Scientist: The target is a YciI family protein from Alphaproteobacteria: MFIILLKFADKAKAPSLMAGHNTWLQRGFEEGLLLLAGTVKPAAGGALIAHGATREAIEAFVAHDPFVAEGVVTAEILDITPARTDTRLAFLKD

The starting minibinder is: SNEEDEALLFLDFLEELVEDAEDGEYSEKDFKKILKAIEAFIKQAKSPKVKRKLIEIYRRFLKLFPEYQRKRRKGSKEEHHHQ

Folding the sequences together gives this model.
């Protein structure tokens, strides 16, 4: 599974690119790649959870985010091997 | 995902952004881009509540960028031209 941290580098660019970023997010959910997207508190930024893809596929997906491509955010990709899960999330070990 | 929930999160982000701008965080070049983006969102907004909040934030940004406001005044009949 992957945790993707999107950390603001240039917040002022975000409003003009927000529509494209939201379309990119919607595609990630429609394709079954993303499980969660949310805001990181108290620091401004976002976090995504992805599953069922290779690291290379995740890197390619993240590179197409308009926020990443235009420098609104930087992306950090954490490749996690699930050791323990709640039973509702046991599928993450597959 | 709910369009209204996404719109409210975006408004919260814009509120933080305008507060940062009021504290001197951004340049005039940034203001021009932000103002144009907010204008587009106002035109596309379906919810009257979202639209009103966008307009309120837009006016706060205008206050910080007087040159953009001077250009906009050609279309405004506010206070001082005919009165």
């Amino acid at each position: 599974m992957f945790i993707i941290l999107l950390k603001f580098a240039d917040k002022a660019k975000a409003p003009s690119l927000m529509a494209g970023h939201n379309t990119w997010l919607q595609r990630g959910f429609e394709e079954g790649l993303l499980l969660l997207a949310g805001t990181v508190k108290p620091a401004a930024g976002g976090a995504l959870i992805a599953h069922g893809a290779t690291r290379e596929a995740i890197e390619a997906f993240v590179a197409h985010d308009p926020f990443v491509a235009e420098g609104v955010v930087t992306a950090e990709i954490l490749d996690i091997t699930p050791a323990r899960t709640d039973t509702r999330l046991a599928f993450l070990k597959d | 995902s709910n369009e209204e929930d996404e719109a409210l999160l975006f408004l919260d982000f814009l509120e933080e952004l305008v507060e940062d701008a009021e504290d001197g965080e951004y340049s005039e070049k940034d203001f021009k881009k932000i103002l144009k983006a907010i204008e587009a969102f106002i035109k596309q907004a379906k919810s009257p509540k979202v639209k009103r909040k966008l307009i309120e934030i837009y006016r706060r940004f205008l206050k910080l960028f007087p040159e953009y406001q001077r250009k906009r005044r050609k279309g405004s009949k506010e206070e001082h031209h005919h009165q």

Colleague: All structures and binding outcomes here come from computation rather than measurement.

Scientist: Should I worry that the binder replacements L17I and F61L might wreck binding?

Colleague: Yes, binding is predicted to worsen, so the starting design stays. Binder L17, in helix 1, rests against target K11 and P15, while F61, in helix 3, has no stable contact. The new design cannot be placed reliably on the target, and either replacement could be responsible.

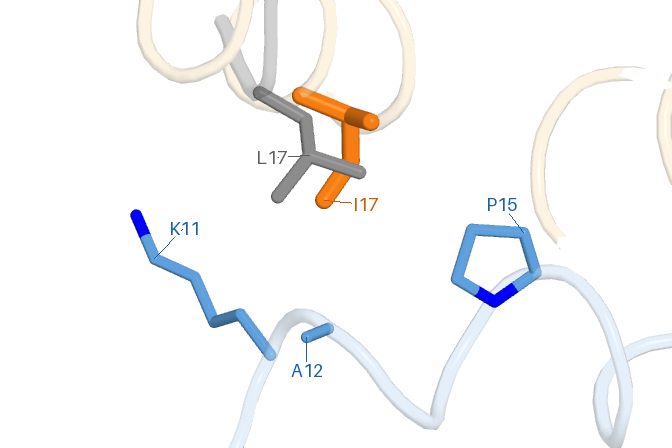
L17I, with the old side chain gray, the new one orange, and target K11, A12 and P15 blue. Here and below, any dashes link polar atoms that lie close in one sampled model; the text counts only contacts that most of the models share.

Scientist: Do F10Y and F41A make it bind better?

Colleague: Yes, predicted binding goes up, and both carry forward. Binder Y10 keeps the phenylalanine's contact with target M18, adds packing against P15 and hydrogen-bonds to that proline's backbone. Shrinking binder F41, in helix 2, gives up its M18 contact. The new hydroxyl plausibly helps, though the replacements are not separated.

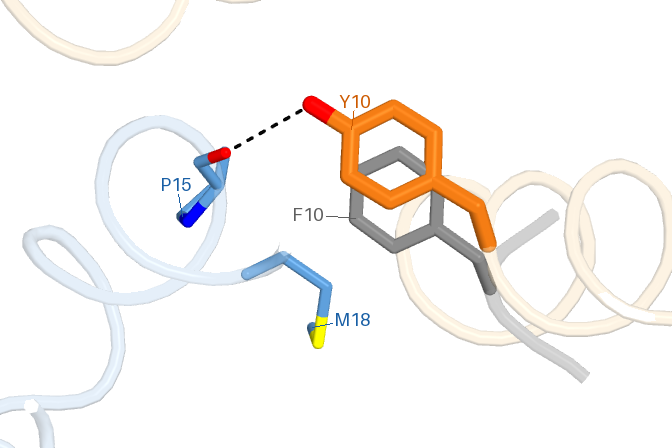
F10Y with target P15 and M18.

Scientist: True or false: with Y10A and E16Y, it binds less well than the best design so far.

Colleague: True, far less well in the prediction, with no reliable placement. Alanine lacks the ring and hydroxyl that meet target P15 and M18, which may explain it. However, binder E16, which grazes target K11, also loses its charge.

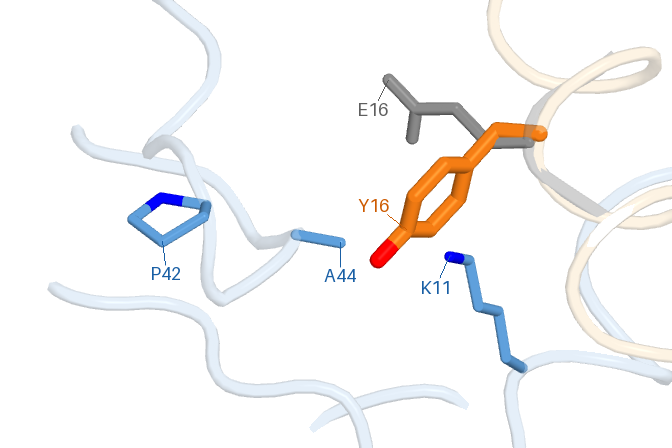
E16Y overlaid on the earlier design's pose, with target K11, P42 and A44.

Scientist: Which way does binding move with D5R?

Colleague: Upward, as modelled, so R5 is kept. Neither side chain at this helix 1 position steadily touches the target, so contacts do not explain the gain.

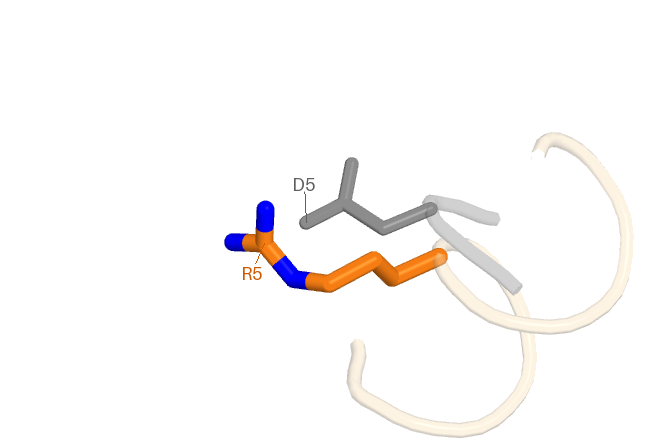
D5R, with no target residue close enough to draw.

Scientist: Do E6K and A37S improve recognition of the target?

Colleague: No, predicted recognition is far worse. Binder E6 lies against target N22, whereas K6 only brushes target Q26. Binder A37 meets target P15 and S16, but the more polar serine keeps only P15. Binder Y10 also loses its hydrogen bond, suggesting that the pair shifts the fit.

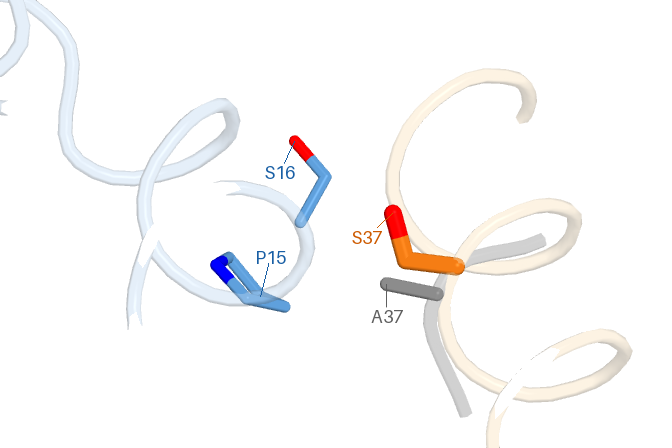
A37S with target P15 and S16.

Scientist: Suppose someone swaps in L17I and K33A. Is that an upgrade?

Colleague: No, a predicted downgrade. Binder I17 keeps target K11 but loses P15, and A33 gives up the lysine's faint contact with target A12 and K13. Both designs containing L17I fare worse, hinting that isoleucine, which branches nearer the backbone, fits less well than leucine.

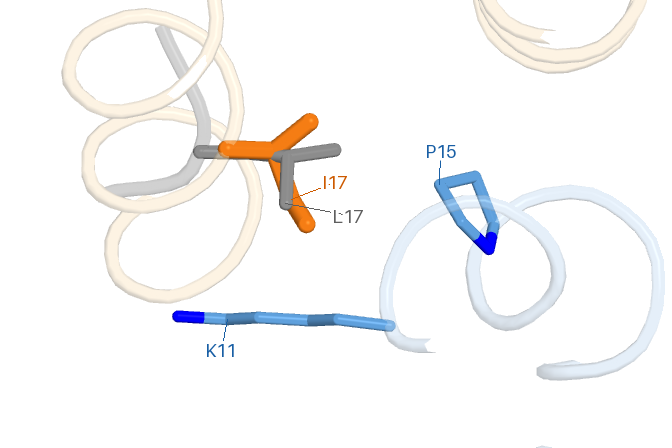
L17I with target K11 and P15.

Scientist: Should I be concerned about F65R and E79H?

Colleague: No, they are expected to enhance binding, and both carry forward. Binder positions 65, in helix 3, and 79, in a loop, make no lasting target contact before or after, leaving the improvement unexplained.

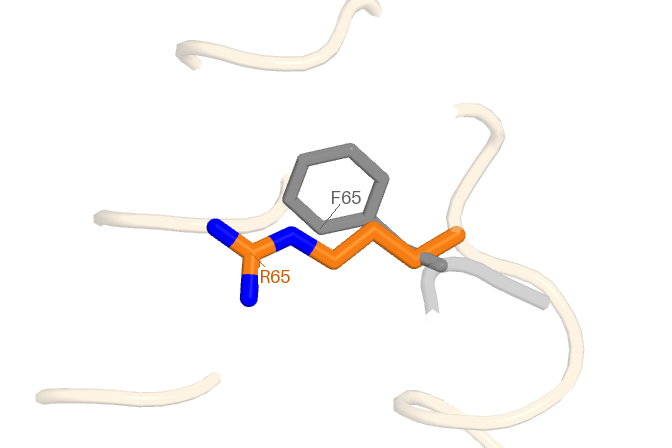
F65R, with no target residue within drawing range.

Scientist: Does it bind better with L9E and P66A?

Colleague: Yes, computed binding rises, making this the best design so far. Neither binder position holds a steady target contact in either design. Replacing proline might stabilize helix 3, but that is conjecture, and L9E could equally matter.

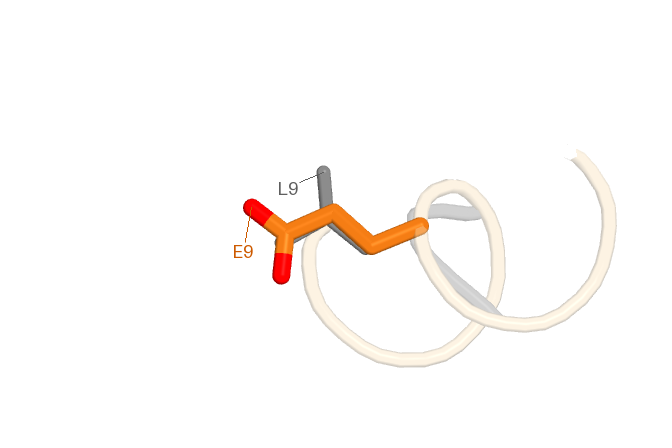
L9E, with no target residue near enough to show.

Scientist: True or false: K33I weakens binding.

Colleague: False; predicted binding is about the same, and K33 stays. In the best design so far, binder K33 forms a salt bridge with target D10, while isoleucine only skims target A12 and K13. That bridge therefore seems dispensable.

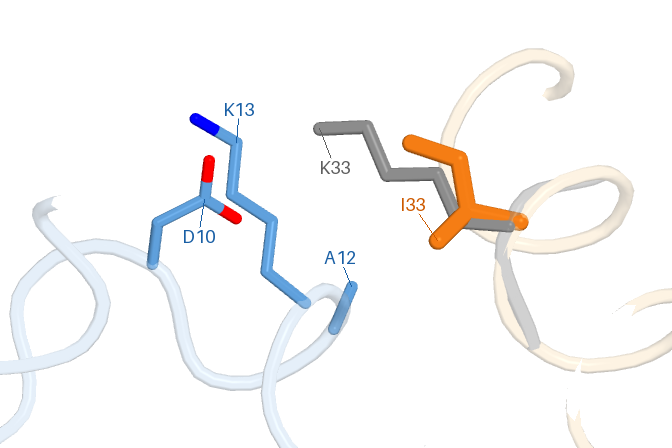
K33I with target D10, A12 and K13.

Scientist: In which direction do F13M and L17K take binding?

Colleague: Sharply downward in the prediction, with no dependable bound arrangement. Binder F13 nestles among target F8, K11, A14, P15 and M18, and methionine may not fill that space as the ring does. L17K also puts a positive charge where leucine meets target K11 and P15. Either could hurt.

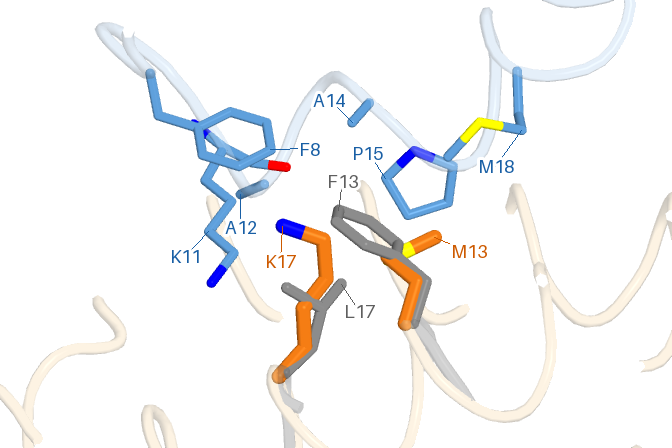
F13M and L17K overlaid on the earlier pose, with target F8, K11, A12, A14, P15 and M18.

Scientist: Do D20F and D30R confer better recognition?

Colleague: No, modelled recognition is far worse, and the placement is uncertain. Binder D30 rests on target A12 near the like-charged target D10, so arginine might relieve repulsion. But it adds bulk, and D20F removes the binder acid's salt bridge to target K11. Those costs may outweigh any relief.

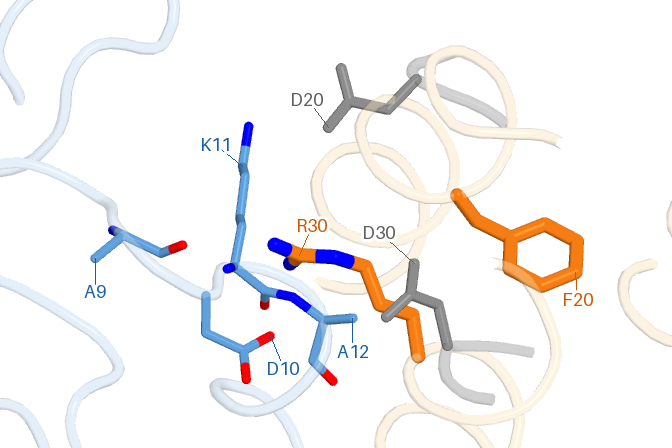
D30R and D20F overlaid on the earlier pose, with target A9, D10, K11 and A12.

Scientist: Would Y10L with I34V be an upgrade?

Colleague: No, a large predicted downgrade. Binder L10 still touches target P15 and M18 but cannot make tyrosine's hydrogen bond. Binder V34 keeps target A12, though binder Y26 loses it. A new hydrogen bond from binder E9 to target N22 apparently does not compensate.

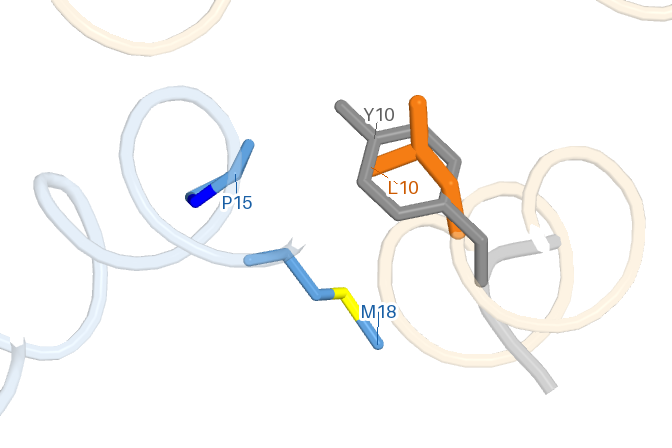
Y10L with target P15 and M18.

Scientist: Should I worry about D20Q and I34E?

Colleague: Yes, binding is predicted to worsen greatly, with no trustworthy pose. Neutral glutamine cannot keep binder D20's salt bridge to target K11, and I34E puts a charge where isoleucine covers target A12's methyl group. Both are plausible causes.

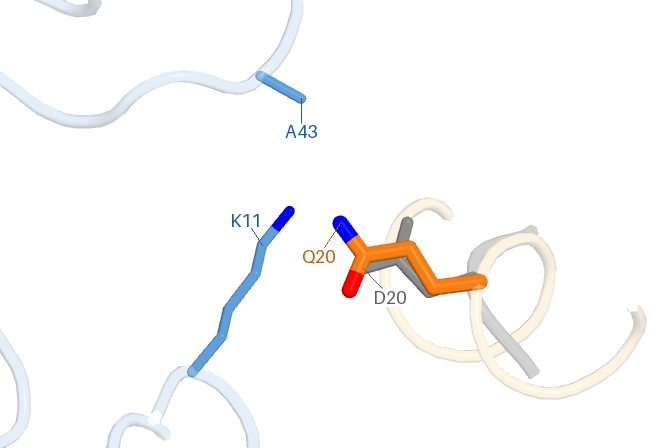
D20Q overlaid on the earlier pose, with target K11 and A43.

Scientist: Do E16Q and L17K make it bind better?

Colleague: No, it is expected to bind far worse and has no reliable placement. In the best design so far, binder E16 also forms a salt bridge with target K11. This pair neutralizes that acid and sets a lysine beside it, possibly turning attraction into repulsion.

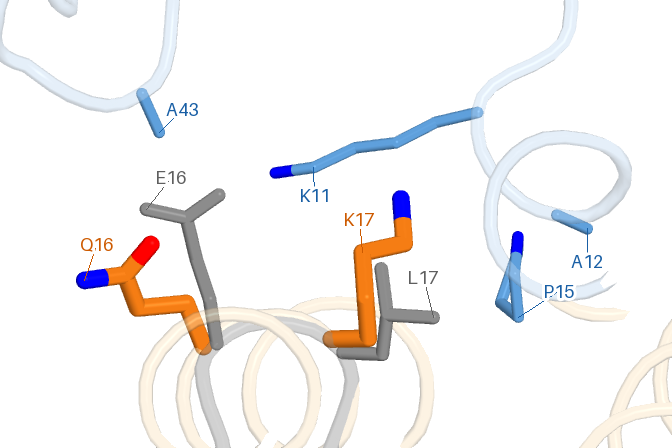
L17K and E16Q overlaid on the earlier pose, with target K11, A12, P15 and A43.

Scientist: True or false: E16K alone weakens binding.

Colleague: True, predicted binding is far weaker, with no convincing pose. This design isolates binder position 16, and the likely reason is that target K11 would face a positive charge in place of a salt-bridge partner.

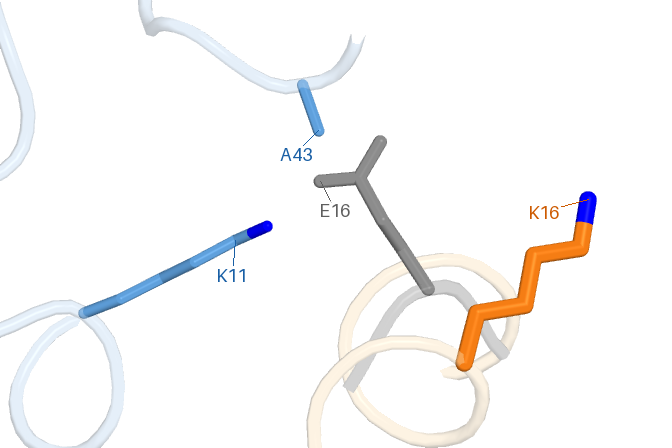
E16K overlaid on the earlier pose, with target K11 and A43.

Scientist: Which way does L14Q move binding?

Colleague: Steeply downward, as computed, leaving the placement unresolved. Binder L14 sits against the nonpolar ring of target P15, which probably suits leucine much better than a polar amide.

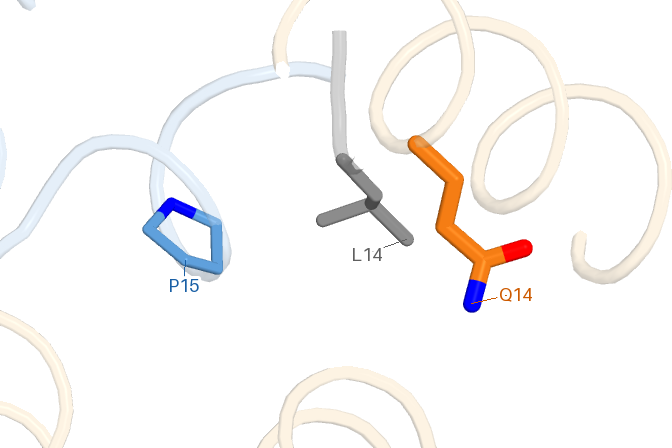
L14Q with target P15.

Scientist: Do I34V and A37E improve recognition?

Colleague: No, predicted recognition is far worse, without a reliable pose. Binder A37 fits against target P15 and S16, where glutamate may be too large and too polar. Valine also trims the binder side chain facing target A12, so the cause is not isolated.

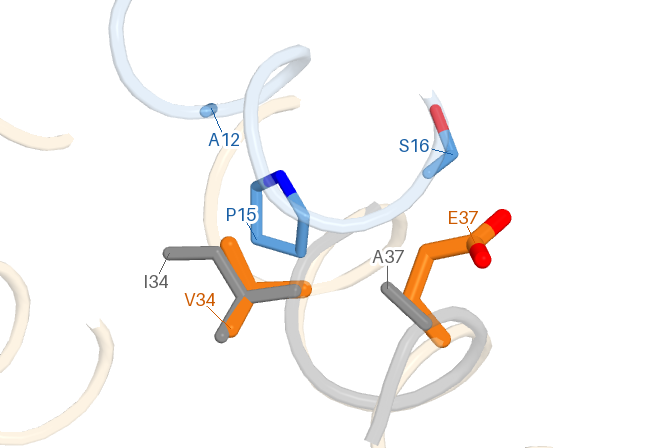
A37E and I34V with target A12, P15 and S16.

Scientist: Which design is best overall?

Colleague: The one carrying D5R, L9E, F10Y, F41A, F65R, P66A and E79H: SNEEREALEYLDFLEELVEDAEDGEYSEKDFKKILKAIEAAIKQAKSPKVKRKLIEIYRRFLKLRAEYQRKRRKGSKEHHHHQ

It is predicted to bind far better than the start, and its interface is modelled with confidence.

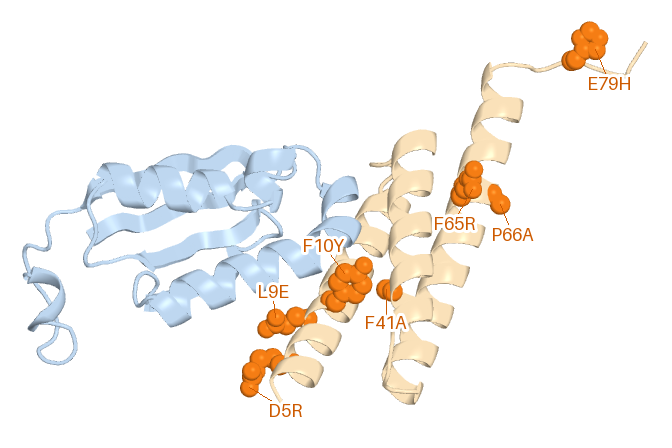
The final complex, with the target pale blue, the binder pale orange and side chains that differ from the start as orange spheres.

Scientist: What does this target want from a binder?

Colleague: The predictions favor nonpolar packing around target P15 and M18, with acids beside target K11. On binder helix 1, that means tyrosine at 10 to hydrogen-bond to target P15's backbone, an aromatic ring at 13, leucines at 14 and 17, and acids at 16 and 20, while E6 meets target N22. On helix 2, they favor a small alanine at 37 and a nonpolar isoleucine at 34, which joins binder Y26 against target A12.

They disfavor glutamine at binder position 14 and lysine at 16, the clearest warnings because each appears alone. Paired replacements also argue against isoleucine or lysine at 17, glutamate at 34 or 37, and losing Y10 or D20. Binder K33's salt bridge looks optional, and positions outside the interface can improve predicted binding for reasons the contacts do not reveal.